# Reading a nanobody interface with a DUF4279 protein

The target is a DUF4279 domain-containing protein from Planococcaceae: MEQTSFYTYIKLAGNDDFPLNEVTARLQIEPTEAWRVGDKVRPNSPLERFYTCWLYKIGPVKSLDVDDVLVPLYERFHSKVDSINALKEQYDLSVRIVVVIEIENGEKPALTIAPTFSQFASSMGAEIDIDLYAYAYSEVSHD

The starting binder is a nanobody: QVQLQESGGGLVQAGGSLRLSCAASGNRSGFYRMGWYRQAPGKEREFVAAISLDGKPRYADSVKGRFTISRDNAKNTVYLQMNSLKPEDTAVYYCASDELGYWGQGTQVTVSS

Folding the sequences together gives this model.
Amino acid sequence: MEQTSFYTYIKLAGNDDFPLNEVTARLQIEPTEAWRVGDKVRPNSPLERFYTCWLYKIGPVKSLDVDDVLVPLYERFHSKVDSINALKEQYDLSVRIVVVIEIENGEKPALTIAPTFSQFASSMGAEIDIDLYAYAYSEVSHD
Amino acid sequence: QVQLQESGGGLVQAGGSLRLSCAASGNRSGFYRMGWYRQAPGKEREFVAAISLDGKPRYADSVKGRFTISRDNAKNTVYLQMNSLKPEDTAVYYCASDELGYWGQGTQVTVSS
């Protein structure tokens, strides 16, 4: 019953604090998640963030095709590369793209990074990291 | 499956040294920024040190100059070298990943006067 799923996110992060609202304004994209160094990771948690981060997430999507999250990410951000690179230089940020794969019941997806996507990531100096989770098989439900 | 495993705690006399280790396993994104917190009895957990993947450290003022955080990326291991230990450094020390949003089981450090 559980299906393999993907999500992806682009992350702009700085070791020092930087103005998150300026990133939003210059990209004209609201982040899906953001935090500042020193923020609590969760309410009532003593664990604090070690860095400031602006993050935009696509998914999760139940799929065996990674392009169901990579294409929407590309479409959202491909026109923003120059702005991202200006922010990187101004605030000494890193840019990373993370693809999270949650494999259910041994349903392994094909993972292809098209040349257009790899050029997009490279234009920002962004690594593409794969976070892969393989879950145990689910028991079959009886009707 | 354990993703953060601390070791190296113990009992040491004031002025002594200990080296803590945190072995990390799992996806690389969880280990971009790793750190240490500590909690003394009756106190809140407090930040001690953090280190980025490229080795840039940060320290709490109370440990600056005495503690050194480092990492071995080939082993996915983060270290905390604690020198010139004081009784007020007595605490449970937790390895933490803010990316993963949790910390390990902790290791006890006790500094006797």

Both chains are numbered sequentially, not by an antibody scheme. The target site combines strands carrying K11, R96, D129 and D131 with a loop running through L47, F50 and Y51. All structures and binding effects here are computed, not measured. Each variant is compared with the baseline, the best design so far.

## CDR1 and CDR3

Problem: In CDR1, R28 forms salt bridges with the target's E127 and D129. Does R28N retain, exceed or fall short of the baseline's predicted binding?

Solution: It falls far short. No reliable pose emerges, plausibly because neutral, shorter asparagine cannot pair with those acids.

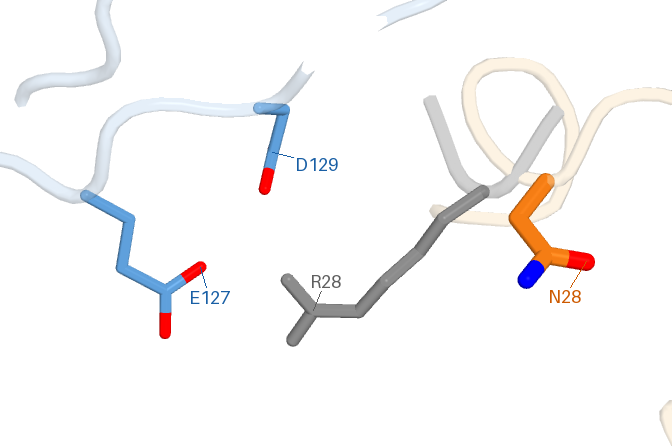
R28N laid onto the baseline pose near target E127 and D129, with the old side chain gray, the new orange and target residues blue. Here and below, any dashes link polar atoms that lie close in one sampled model; a bond that most other predictions lack is treated as absent in the text.

Problem: In CDR3, D98 lies against the target's R49, F50 and Y51, hydrogen bonding to R49 through its own backbone and to F50's backbone. Would D98F make the complex more or less stable?

Solution: Much less stable, by prediction, with no dependable pose. Phenylalanine is bulky and cannot accept a hydrogen bond as aspartate does.

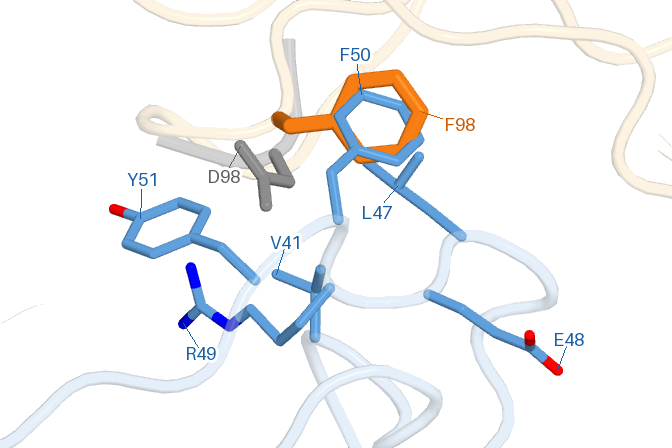
D98F laid onto the baseline pose near target R49, F50 and Y51.

Problem: Your budget covers only improvements. Y102, in CDR3, grazes the target's L47. Does Y102T qualify?

Solution: It qualifies; predicted binding rises, and T102 is kept. Threonine only brushes target R42 and L47, so contacts do not explain the gain.

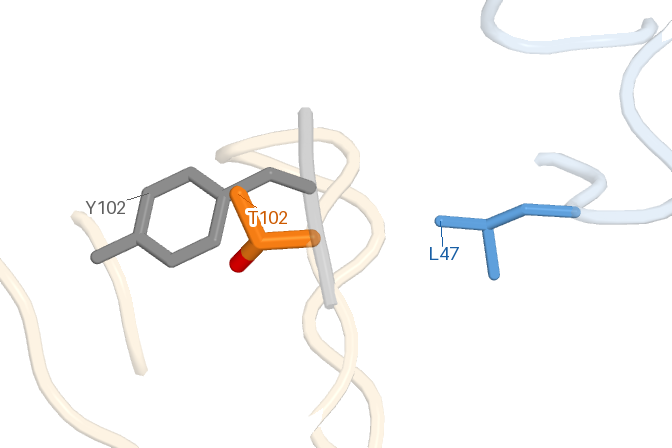
Y102T beside target L47.

## Along CDR1

Problem: Y32 rests on the target's R96, V98 and D129 and hydrogen bonds to D129. How would binding shift with Y32F?

Solution: It is predicted to weaken sharply, leaving the pose uncertain. Only the hydroxyl is removed, which suggests its bond to D129 matters.

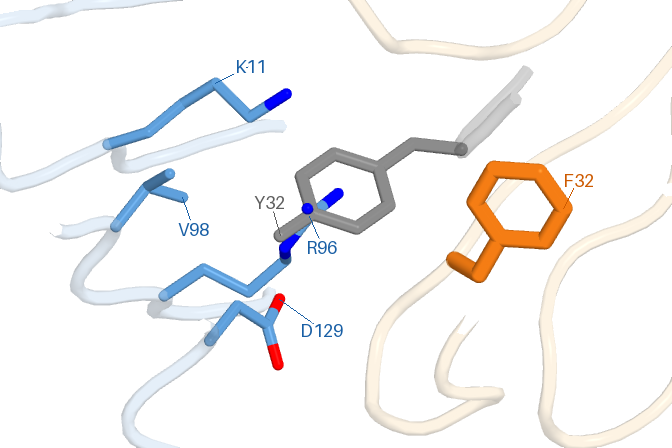
Y32F near target R96, V98 and D129.

Problem: R33 packs against the target's F50 and Y51, close to the like-charged K11. Does R33Y match, beat or trail the baseline?

Solution: It beats it in predicted binding and is carried forward. Tyrosine keeps both aromatic neighbours and adds target N15, probably also relieving repulsion from K11. Target Y51 gains contacts with binder D98 and E99 while losing those with S52 and K56.

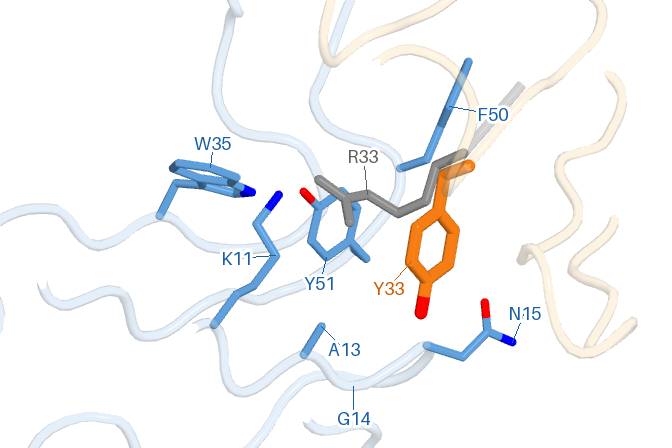
R33Y among target K11, N15, F50 and Y51.

Problem: G30 has no lasting contact with the target. Would G30V stabilize or destabilize the complex?

Solution: The modelled complex is less stable. Valine makes no lasting contact either, so the interface offers no explanation; perhaps the loop needs glycine's flexibility.

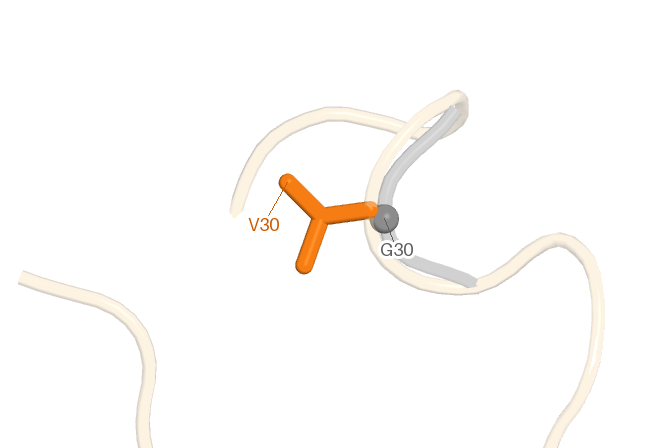
G30V, with no target residue close enough to draw.

## CDR2

Problem: L53 leans on the target's R96. Is L53I worth a budget reserved for gains?

Solution: No; predicted binding is flat, and leucine stays. Isoleucine only skims R96, suggesting that this packing contributes little.

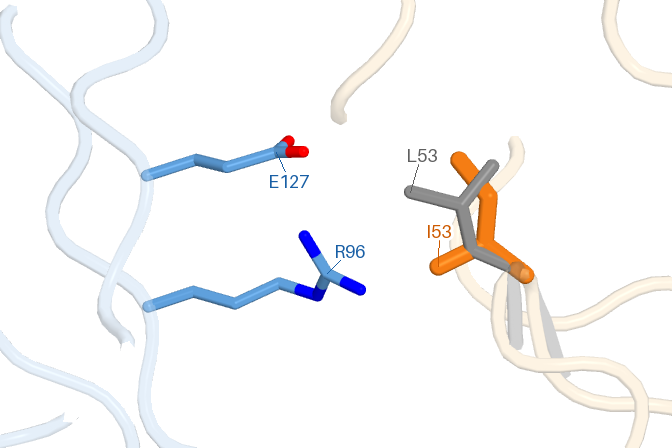
L53I near target R96 and E127.

Problem: A50 sits against the target's F50. Which way would A50K move binding?

Solution: It would probably strengthen, and K50 joins the baseline. Lysine still packs there and adds a hydrogen bond to the target's F50 backbone. That bond may outweigh the contact that binder F47 loses with the same residue.

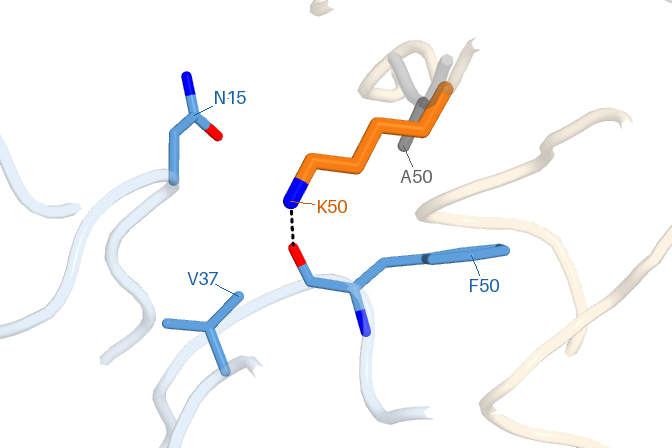
A50K near target N15, V37 and F50.

## Around the target's F50 and Y51

Problem: D98 still packs and hydrogen bonds along the target's R49 to Y51. Does D98L retain, exceed or fall short of the baseline's binding?

Solution: The prediction falls far short, without a trustworthy pose. Leucine resembles aspartate in shape, so lost polarity is a likelier cause than bulk.

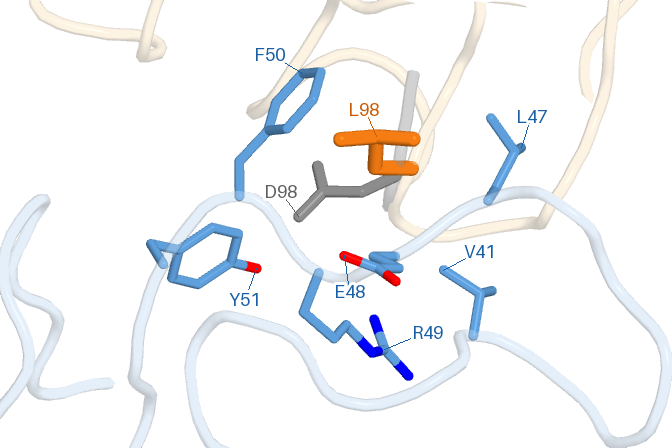
D98L near target R49, F50 and Y51.

Problem: Y33 touches the target's N15, F50 and Y51, and now hydrogen bonds to N15. Would Y33M leave the complex more or less stable?

Solution: Far less stable, as computed. Methionine touches the same residues but loses the hydrogen bond, and binder Y32 leaves target D129 for A13 and Y51. The ring and hydroxyl at 33 may help hold CDR1 in place.

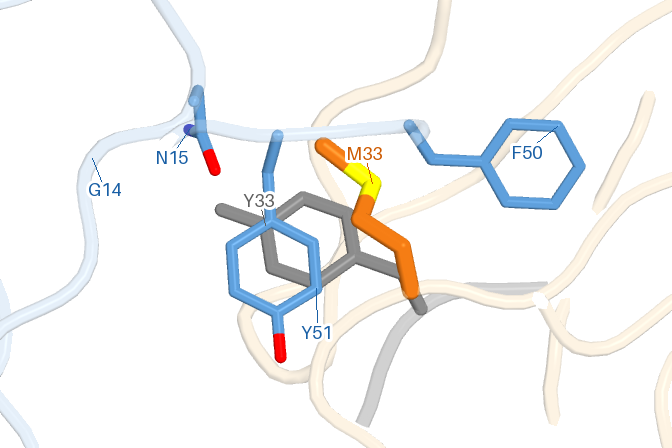
Y33M near target N15, F50 and Y51.

Problem: D98Y replaces the aspartate bonded to the target's R49 and F50. If only improvements are funded, does it qualify?

Solution: It doesn't; predicted binding drops steeply. Tyrosine lies against target L47, E48 and F50 without either hydrogen bond, and binder Y33 loses its bond to N15. A hydroxyl on a long ring apparently cannot replace a compact carboxylate.

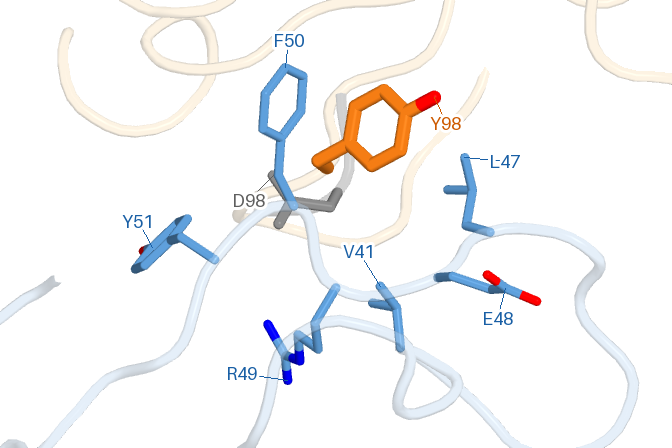
D98Y near target L47, E48 and F50.

## The rim and centre of the interface

Problem: In the present baseline, L53 only brushes the target's R96. How would L53I shift binding now?

Solution: It would probably not shift, so leucine remains. Isoleucine's contact is equally faint, as suits a peripheral position.

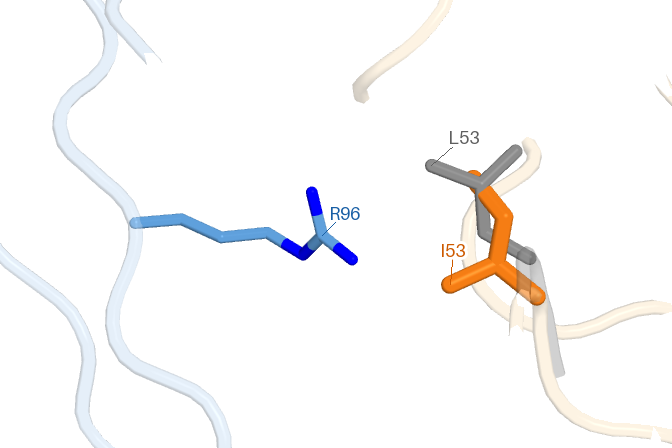
L53I beside target R96.

Problem: T102 lightly touches the target's L47. Does T102I equal, surpass or trail the baseline?

Solution: Predicted binding is about equal, and threonine stays. Isoleucine grazes L47 too, so the hydroxyl seems dispensable. Both residues are β-branched and smaller than tyrosine, which may suit this spot.

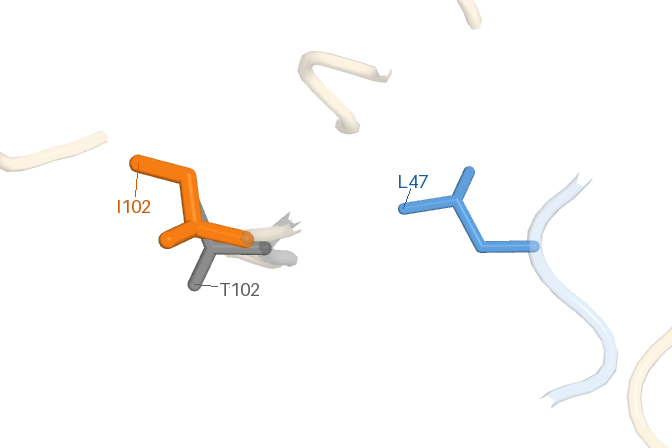
T102I beside target L47.

Problem: D98I puts a branched hydrocarbon where aspartate meets the target's R49, F50 and Y51. Is the complex more or less stable?

Solution: Much less stable in the model, which settles on no convincing pose. Like the other replacements here, isoleucine lacks the carboxylate that likely secures the target loop.

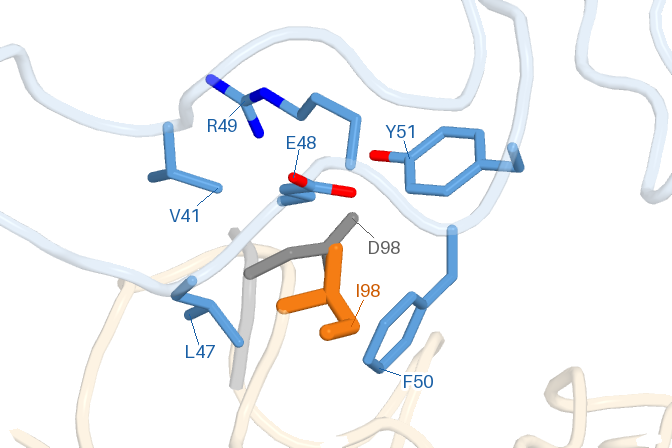
D98I near target R49, F50 and Y51.

Problem: M34, in CDR1, just reaches the target's F50. Does M34L earn a place among improvements?

Solution: It doesn't; expected binding is level, and methionine stays. Leucine makes the same marginal contact, and probably fills a similar hydrophobic role.

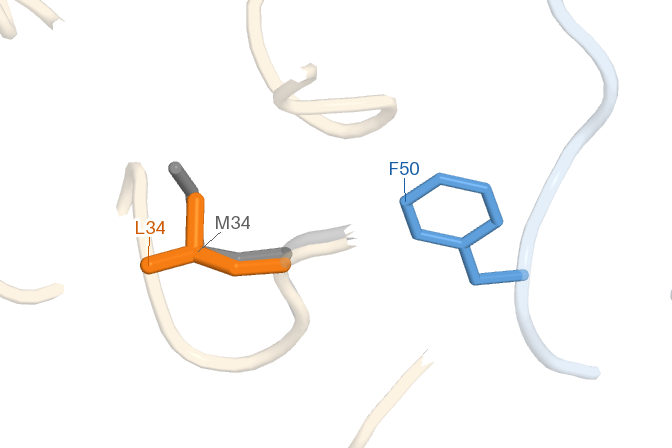
M34L beside target F50.

Problem: G35, also in CDR1, makes glancing contact with the target's F50. What would G35R do to binding?

Solution: It would likely weaken greatly, and no credible pose appears. Arginine probably crowds the space that the target loop occupies.

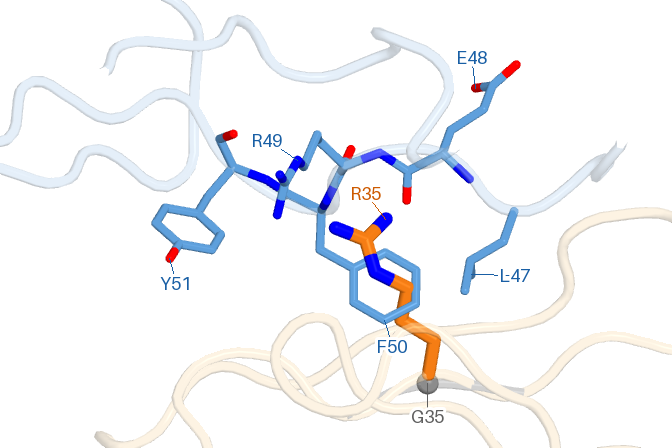
G35R laid onto the baseline pose near target L47 through Y51.

## What the target wants

The best design carries Y102T, R33Y and A50K, and is predicted to bind far better than the start, with a confidently modelled interface: QVQLQESGGGLVQAGGSLRLSCAASGNRSGFYYMGWYRQAPGKEREFVAKISLDGKPRYADSVKGRFTISRDNAKNTVYLQMNSLKPEDTAVYYCASDELGTWGQGTQVTVSS

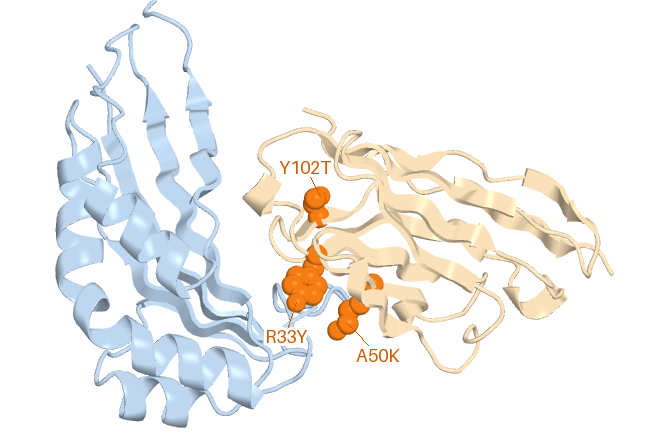
The final complex, with the target pale blue, the binder pale orange and the changed side chains as orange spheres.

The predictions favor a binder that combines packing with hydrogen bonds around the target's L47 to Y51 loop. That means aspartate at binder position 98, tyrosine at 33 and lysine at 50, with room left by glycine at 35. Framework Y37, R45 and W103 also cradle this loop, though none was varied.

On the target's strands, they favor binder Y32 with its hydroxyl directed at D129, accompanied by the untested pairing of binder E99 with target K11. Arginine is preferred over asparagine at 28, although its starting salt bridges are not among the final contacts. Position 102 prefers threonine or isoleucine to tyrosine, while 34 and 53 tolerate the conservative swaps tried.

They argue against hydrophobic or aromatic replacements at 98, removing the hydroxyl at 32, methionine or arginine at 33, valine at 30 and a large side chain at 35.